# Side-chain changes in a nanobody against a DUF4939 domain-containing protein

The target was a DUF4939 domain-containing protein from Colubroidea.

Target sequence: MDQLRADNAQLSQQVALLTAQVAQMQAACPHHKCPVAVPDKFDGSLAQFPAFFGQCHLYMSLWPVDFPTDQDKVGFLISLLSGSAARWATPLLTQPNQVLDNYGEFCCQFRAMFEDPV

Starting nanobody, numbered sequentially along the chain: QVQLVESGGGLVQAGGSLRLSCAASGLTMRTRRMAWFRRAPGKEREFVAAIHWSHGLTYYADSVKGRFTISRDHAKNTVSLQMNSLRPEDTAVYYCAAQRLFNHYHYPTEEAFDYWGQGTRVTVSA

Folding the sequences together gives this model.
Amino acid sequence: MDQLRADNAQLSQQVALLTAQVAQMQAACPHHKCPVAVPDKFDGSLAQFPAFFGQCHLYMSLWPVDFPTDQDKVGFLISLLSGSAARWATPLLTQPNQVLDNYGEFCCQFRAMFEDPV
Amino acid sequence: QVQLVESGGGLVQAGGSLRLSCAASGLTMRTRRMAWFRRAPGKEREFVAAIHWSHGLTYYADSVKGRFTISRDHAKNTVSLQMNSLRPEDTAVYYCAAQRLFNHYHYPTEEAFDYWGQGTRVTVSA
């Protein structure tokens, strides 16, 4: 309990710092021309899942013109997976296009696998 | 073996028009974007225009907005660049490029594009 609360506090601070950095970058340059750092790769750590997932959504919200379809969003998250998360995603890619076309369904399965159930 | 072949380059007078075409073959995965870049003599290659392959959303460099139009044809696997009101500073080798679905780089950078054509030369005389 105490270690989990400390980990959540640290992750929340990391999200707050990245949110502030992103807002500063948006103010400093045009929407489509700013180089914005992509989130760090996710290896399947349950402790890191909330930060990774939040950072991905923040990034996509900055560049909506880069993500006009569910395929773009799913492809983005998958491109950032490593370790056990990448191994989990591999079978999803062998099916003809269904998971790539439904961001909501992808997120449902992703949360089910890596989000701490409480 | 993905291949991109540009055509339609040539010599044109300032104020004139030219249409470039890029034929794609060997695409075996979903294409995210197709794009045109150009390289003027003595300069680095720069972004010109891109189009999202499935959605059709277009993206232009500020220097070409209102003069150039990018389009795509799914049936022919081609992307085209209509260039109007050409200026001498548009003189360059124009390259066609393709981005894979899982390439997350932002569209104006060369790192966003996994496949490149050999280029076609456009010369705009004064």

All structures and binding outcomes described here were computed, and none was measured by experiment.

Variant 1. M29R+R33K+P108G was applied to the starting nanobody. In CDR1, Met29 had no steady target contact, while Arg33 lay against target Asp66, with a salt bridge to its side chain and a hydrogen bond to its backbone. Pro108 in CDR3 only grazed target His32. The variant came out ahead in the prediction and became the reference, the design on which further changes were made and judged. Lys33 kept just the salt bridge, and Arg29 and Gly108 made no lasting contact. Elsewhere in the binder, Arg32 gained a salt bridge to Asp66, Tyr107 settled against that aspartate, and His106 lost its hydrogen bond to it. Binder His104 also reached target Leu80. The rearrangement around Asp66 may have helped, but no single change could be credited.

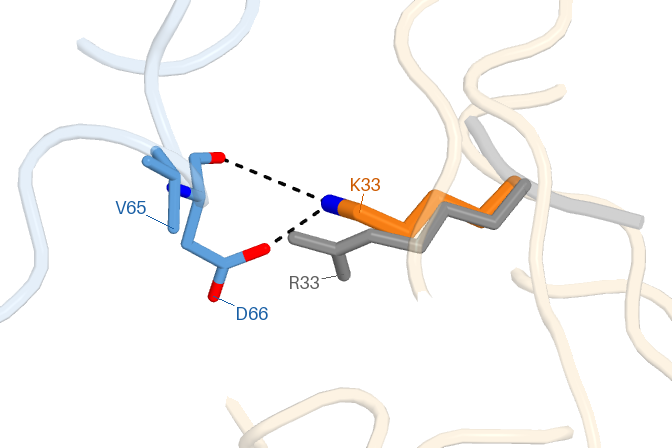
R33K beside target Val65 and Asp66, with the old side chain in gray, the new one in orange and target residues in blue. Throughout, dashed lines are the polar contacts of just the one model drawn; the text follows the consensus of the predictions, so the two can differ.

Variant 2. H52N replaced a CDR2 histidine that rested against target Pro68 and Asp72 and hydrogen bonded to the latter. Predicted binding was far weaker, and no reliable complex emerged. Asparagine can form hydrogen bonds, but it is smaller and has no ring, so it probably could not both cover the proline and reach the aspartate.

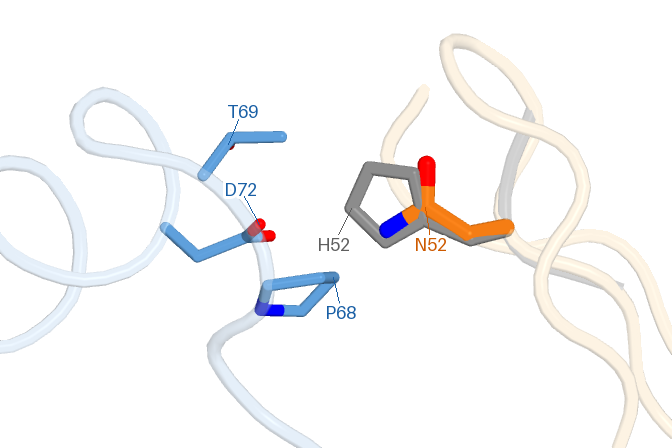
H52N overlaid on the reference pose, with target Pro68, Thr69 and Asp72.

Variant 3. R29K+R32L+S54N altered CDR1 and CDR2. Binder Arg29 and Ser54 had no consistent partners on the target, whereas Arg32 formed salt bridges with target Asp66 and Asp72 and a hydrogen bond to the Asp66 backbone. This combination was far inferior by the score and could not be placed on the target with confidence. Putting uncharged leucine between two carboxylates was the likeliest cause, although the other changes were not tested separately.

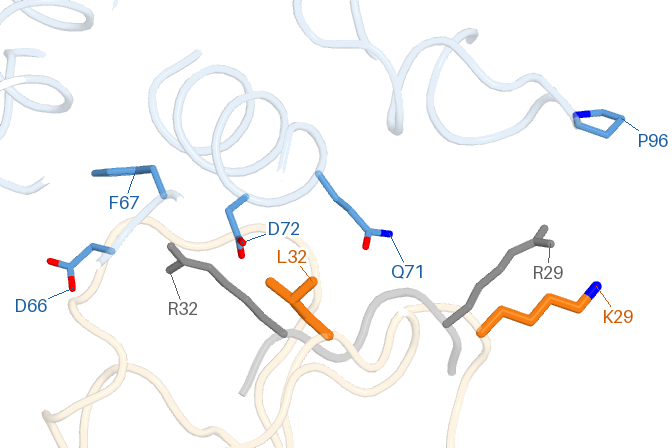
R32L and R29K, shown with target Asp66, Phe67, Gln71, Asp72 and Pro96.

Variant 4. H52R put arginine in place of the histidine that contacted target Pro68 and Asp72. The variant underperformed the reference in silico by a wide margin, leaving its binding mode uncertain. A positive charge would ordinarily complement an aspartate, but the long, flexible arginine may have fitted poorly in a space suited to a compact ring.

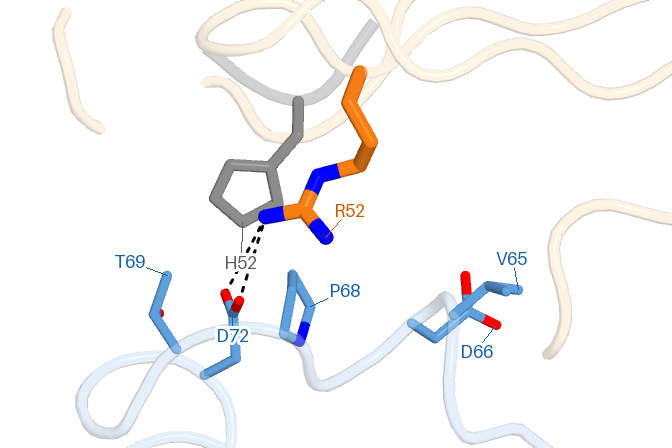
H52R among target Val65, Asp66, Pro68, Thr69 and Asp72.

Variant 5. F102Q changed the CDR3 phenylalanine that sat against Gly75, Ile78 and Leu93, all in target helices. It came out far behind in the prediction, with no dependable pose. A glycine in a helix leaves room for a ring to lie close, and the neighboring aliphatic side chains make this patch hydrophobic. The polar amide of glutamine was presumably a poor match for it.

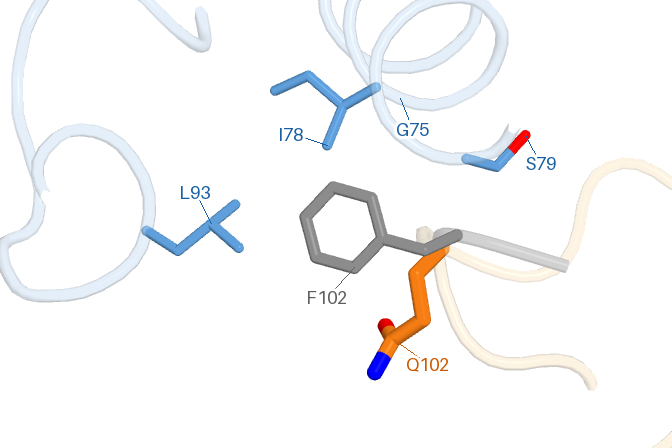
F102Q overlaid on the reference pose, with target Gly75, Ile78, Ser79 and Leu93.

Variant 6. R32K exchanged one basic residue for another at the binder position that bridged target Asp66 and Asp72. Predicted binding was much weaker, and the nanobody's placement was unreliable. Charge alone therefore seemed insufficient. The broad guanidinium group of arginine can engage two acidic partners at once, an arrangement that the single amino group of lysine is less able to reproduce.

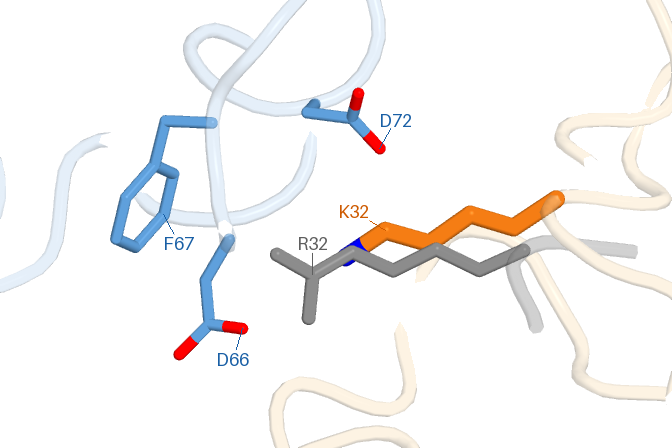
R32K with target Asp66, Phe67 and Asp72.

Variant 7. H55D replaced the CDR2 histidine lying against Pro68 and Thr69 in a target loop. By the score, the result was greatly inferior to the reference, and no trustworthy contacts could be read from it. Aspartate offers less surface for packing and is costly to remove from water. It may also have been repelled by target Asp66 and Asp72 in the same region.

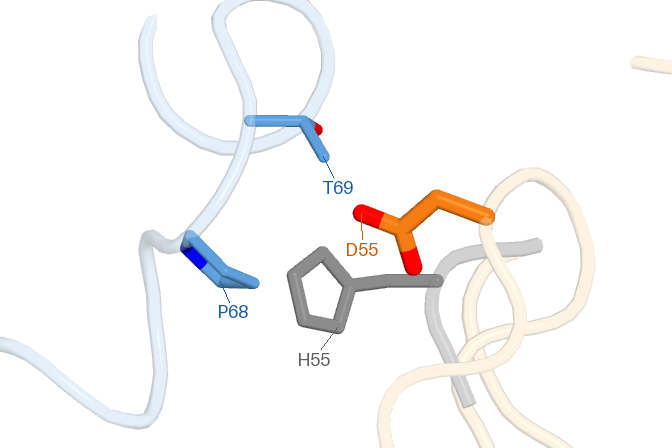
H55D next to target Pro68 and Thr69.

Variant 8. Y107N changed a CDR3 tyrosine that, in this reference, leaned on target Asp66. The variant fell far behind in the prediction and yielded no convincing complex. The small amide probably could not replace the aromatic ring, either as a contact surface or as a support for the loop.

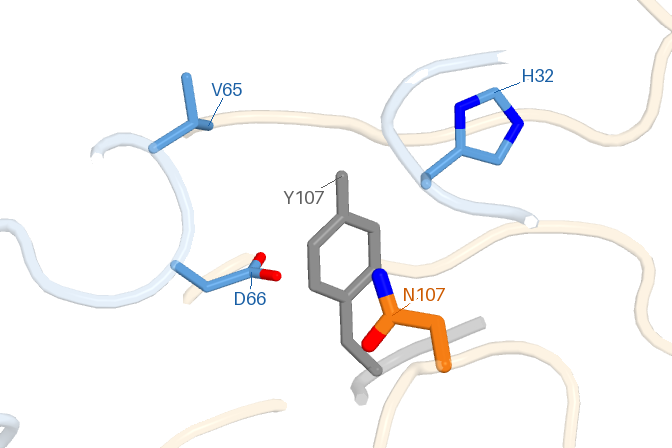
Y107N with target His32, Val65 and Asp66.

Variant 9. K33W substituted tryptophan for the CDR1 lysine that formed a salt bridge with target Asp66. It underperformed in silico. Trp33 found no steady partner, and binder Arg32 lost its own bridge to Asp66. Hydrogen bonds from binder Tyr59 to the target Val65 backbone and from binder His104 to target Ser79 also disappeared. A new salt bridge between binder Arg29 and target Asp101 evidently did not compensate, which suggested that positive charge beside Asp66 mattered more.

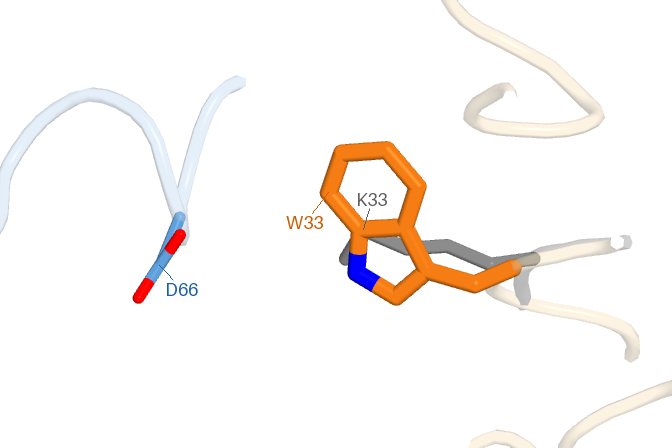
K33W beside target Asp66.

Variant 10. R30F replaced a CDR1 arginine that hydrogen bonded to the backbone of target Leu93. Predicted binding was stronger, and this variant became the reference. Phe30 packed against target Leu100, while binder Arg29 took over the hydrogen bond to Leu93. The likely benefit was that the loop gained a hydrophobic contact while a neighboring residue preserved the polar one.

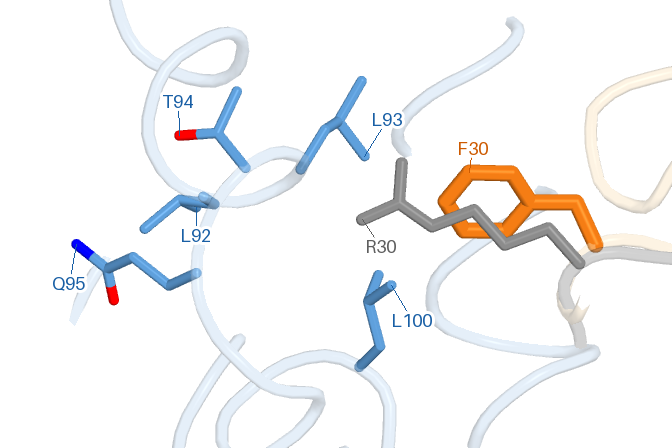
R30F with target Leu92, Leu93, Thr94, Gln95 and Leu100.

Variant 11. H106P introduced proline into CDR3, where the histidine had rested against target Trp63. The variant was superior by the score and was carried forward as the reference. Pro106 lay against target His31 and His32, and binder Leu57 gained contact with target Pro68. The compact proline ring may have suited the two histidines, and its restricted backbone may have steadied the loop.

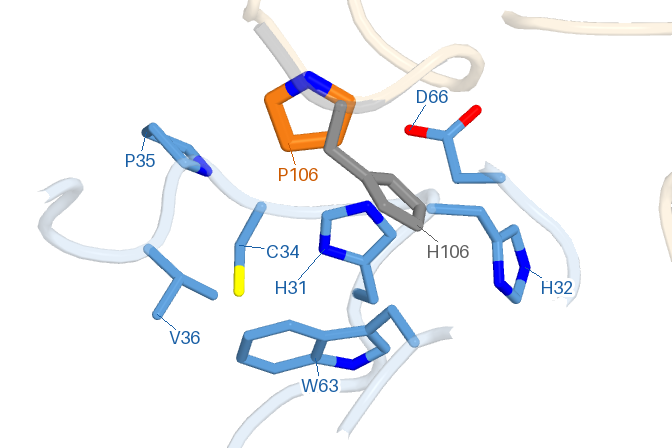
H106P with nearby target residues, including His31, His32, Trp63 and Asp66.

Variant 12. H52R was tested in the reference that now held Phe30 and Pro106, where binder His52 still touched target Pro68 and hydrogen bonded to Asp72. Predicted binding was far weaker, with no well-defined pose. The agreement with variant 4 suggested a local requirement for histidine that changes in the other loops had not relaxed.

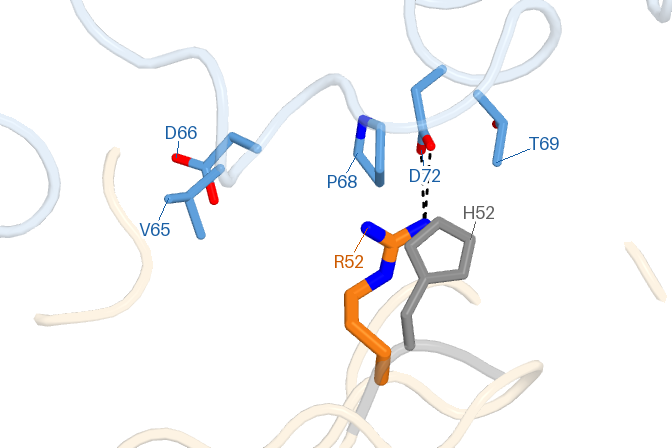
H52R with target Val65, Asp66, Pro68, Thr69 and Asp72.

Variant 13. R29W+L57Y+Y107T altered all three CDRs. Arg29 had hydrogen bonded to the target Leu93 backbone, Leu57 had touched target Pro68, and Tyr107 by now lay against target His32. The combination underperformed heavily in silico, and its position on the target was unresolved. Loss of the arginine's hydrogen bond, crowding at position 57 and removal of the ring at position 107 were all plausible causes that this variant could not distinguish.

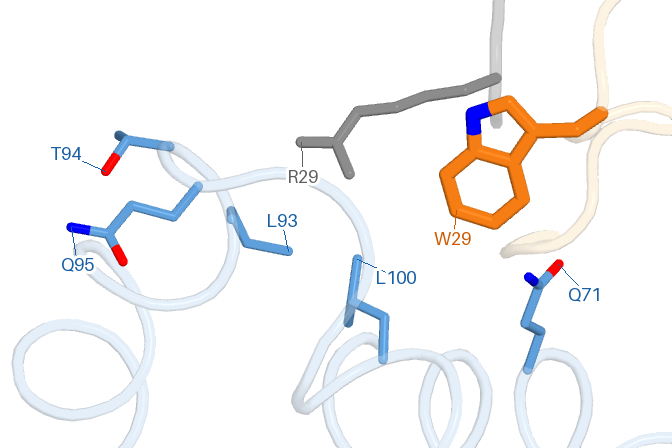
R29W with target Gln71, Leu93, Thr94, Gln95 and Leu100.

Variant 14. Y107G removed the CDR3 side chain that rested on target His32. This variant came out behind in the prediction. Gly107 only brushed target His31 and His32, binder Arg32 lost its salt bridge to target Asp66, and binder Leu57 lost contact with target Pro68. Together with variant 8, these losses implied that the tyrosine helped seat the wider interface. The contacts did not explain why glycine cost less than asparagine had in the earlier reference.

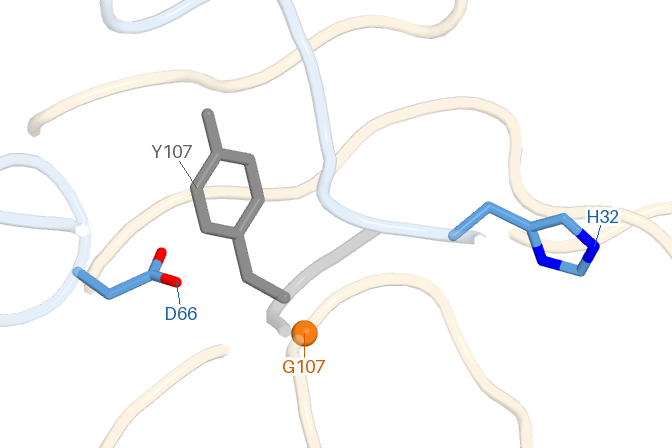
Y107G with target His32 and Asp66.

Variant 15. F102Y added a hydroxyl group to the binder ring that covered target Gly75, Ile78 and Leu93. The result was inferior by the score. Of those partners, Tyr102 retained only Leu93. Binder Arg29 also lost its hydrogen bond to Leu93, and binder Arg32 its salt bridge to target Asp66. The hydroxyl was probably hard to accommodate on the nonpolar patch and shifted the ring.

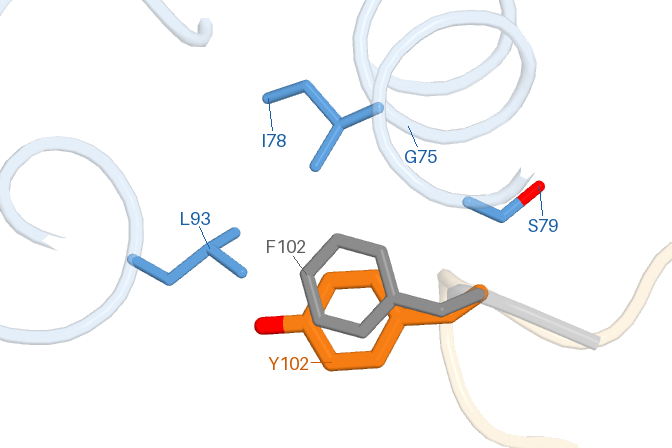
F102Y with target Gly75, Ile78, Ser79 and Leu93.

Variant 16. R32K+H55L+G108T changed the arginine that paired with target Asp66 and Asp72, the histidine against target Pro68 and Thr69, and a glycine whose backbone now hydrogen bonded to that of target His32. Predicted binding was far weaker. Lys32 kept the Asp72 salt bridge and the hydrogen bond to the Asp66 backbone, but not the Asp66 salt bridge. Leu55 touched the same residues as the histidine had. Thr108 made no steady contact, and binder Tyr107 came away from target His32. Given variant 6, R32K could have accounted for much of the decline, although the branched threonine may also have disturbed CDR3.

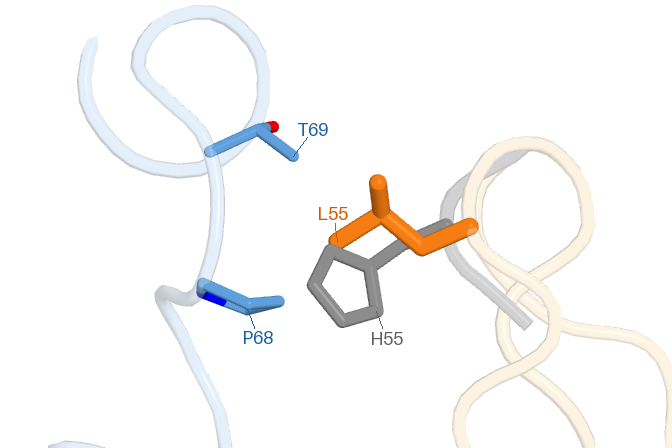
H55L beside target Pro68 and Thr69.

The best design was variant 11, which carried M29R+R30F+R33K+H106P+P108G. It far outperformed the starting nanobody in silico, and its interface was predicted with moderate confidence.

Final sequence: QVQLVESGGGLVQAGGSLRLSCAASGLTRFTRKMAWFRRAPGKEREFVAAIHWSHGLTYYADSVKGRFTISRDHAKNTVSLQMNSLRPEDTAVYYCAAQRLFNHYPYGTEEAFDYWGQGTRVTVSA

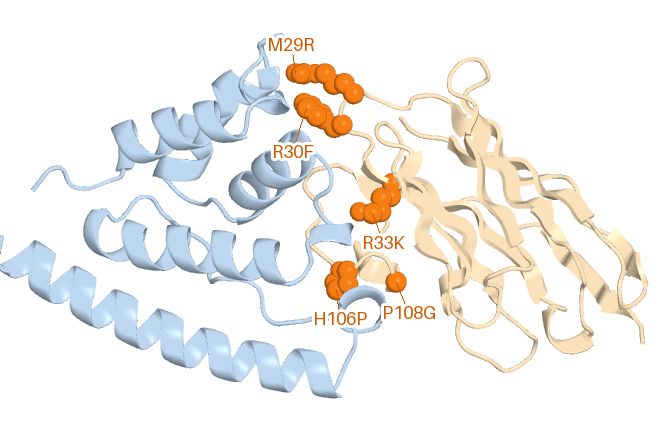
The whole final complex, with the target in pale blue, the nanobody in pale orange and the side chains that differ from the start as orange spheres.

The predictions favored a binder that met target Asp66 and Asp72 with arginine at position 32, a basic residue at position 33 (lysine in the best design) and histidine at position 52. The salt bridge from Arg32 to Asp66 appeared in variant 1 and was missing from every inferior variant that still gave a usable pose. Nearby, binder His55, Leu57 and Tyr59 covered the target stretch from Val65 to Thr69.

On the target's nonpolar surfaces, the predictions favored phenylalanine at binder position 102, against Gly75, Ile78 and Leu93, and at position 30, against Leu100, with binder Arg29 bonding to the Leu93 backbone. Around target His31 and His32, they favored binder Pro106 and Tyr107, accompanied by Gly108. The changes to avoid were lysine at binder position 32, tryptophan at 33, asparagine or arginine at 52, aspartate at 55, a polar group at 102 and a small side chain at 107. Even the conservative R32K and F102Y weakened predicted binding, so at these positions the shape of a side chain appeared to matter as well as its chemical class.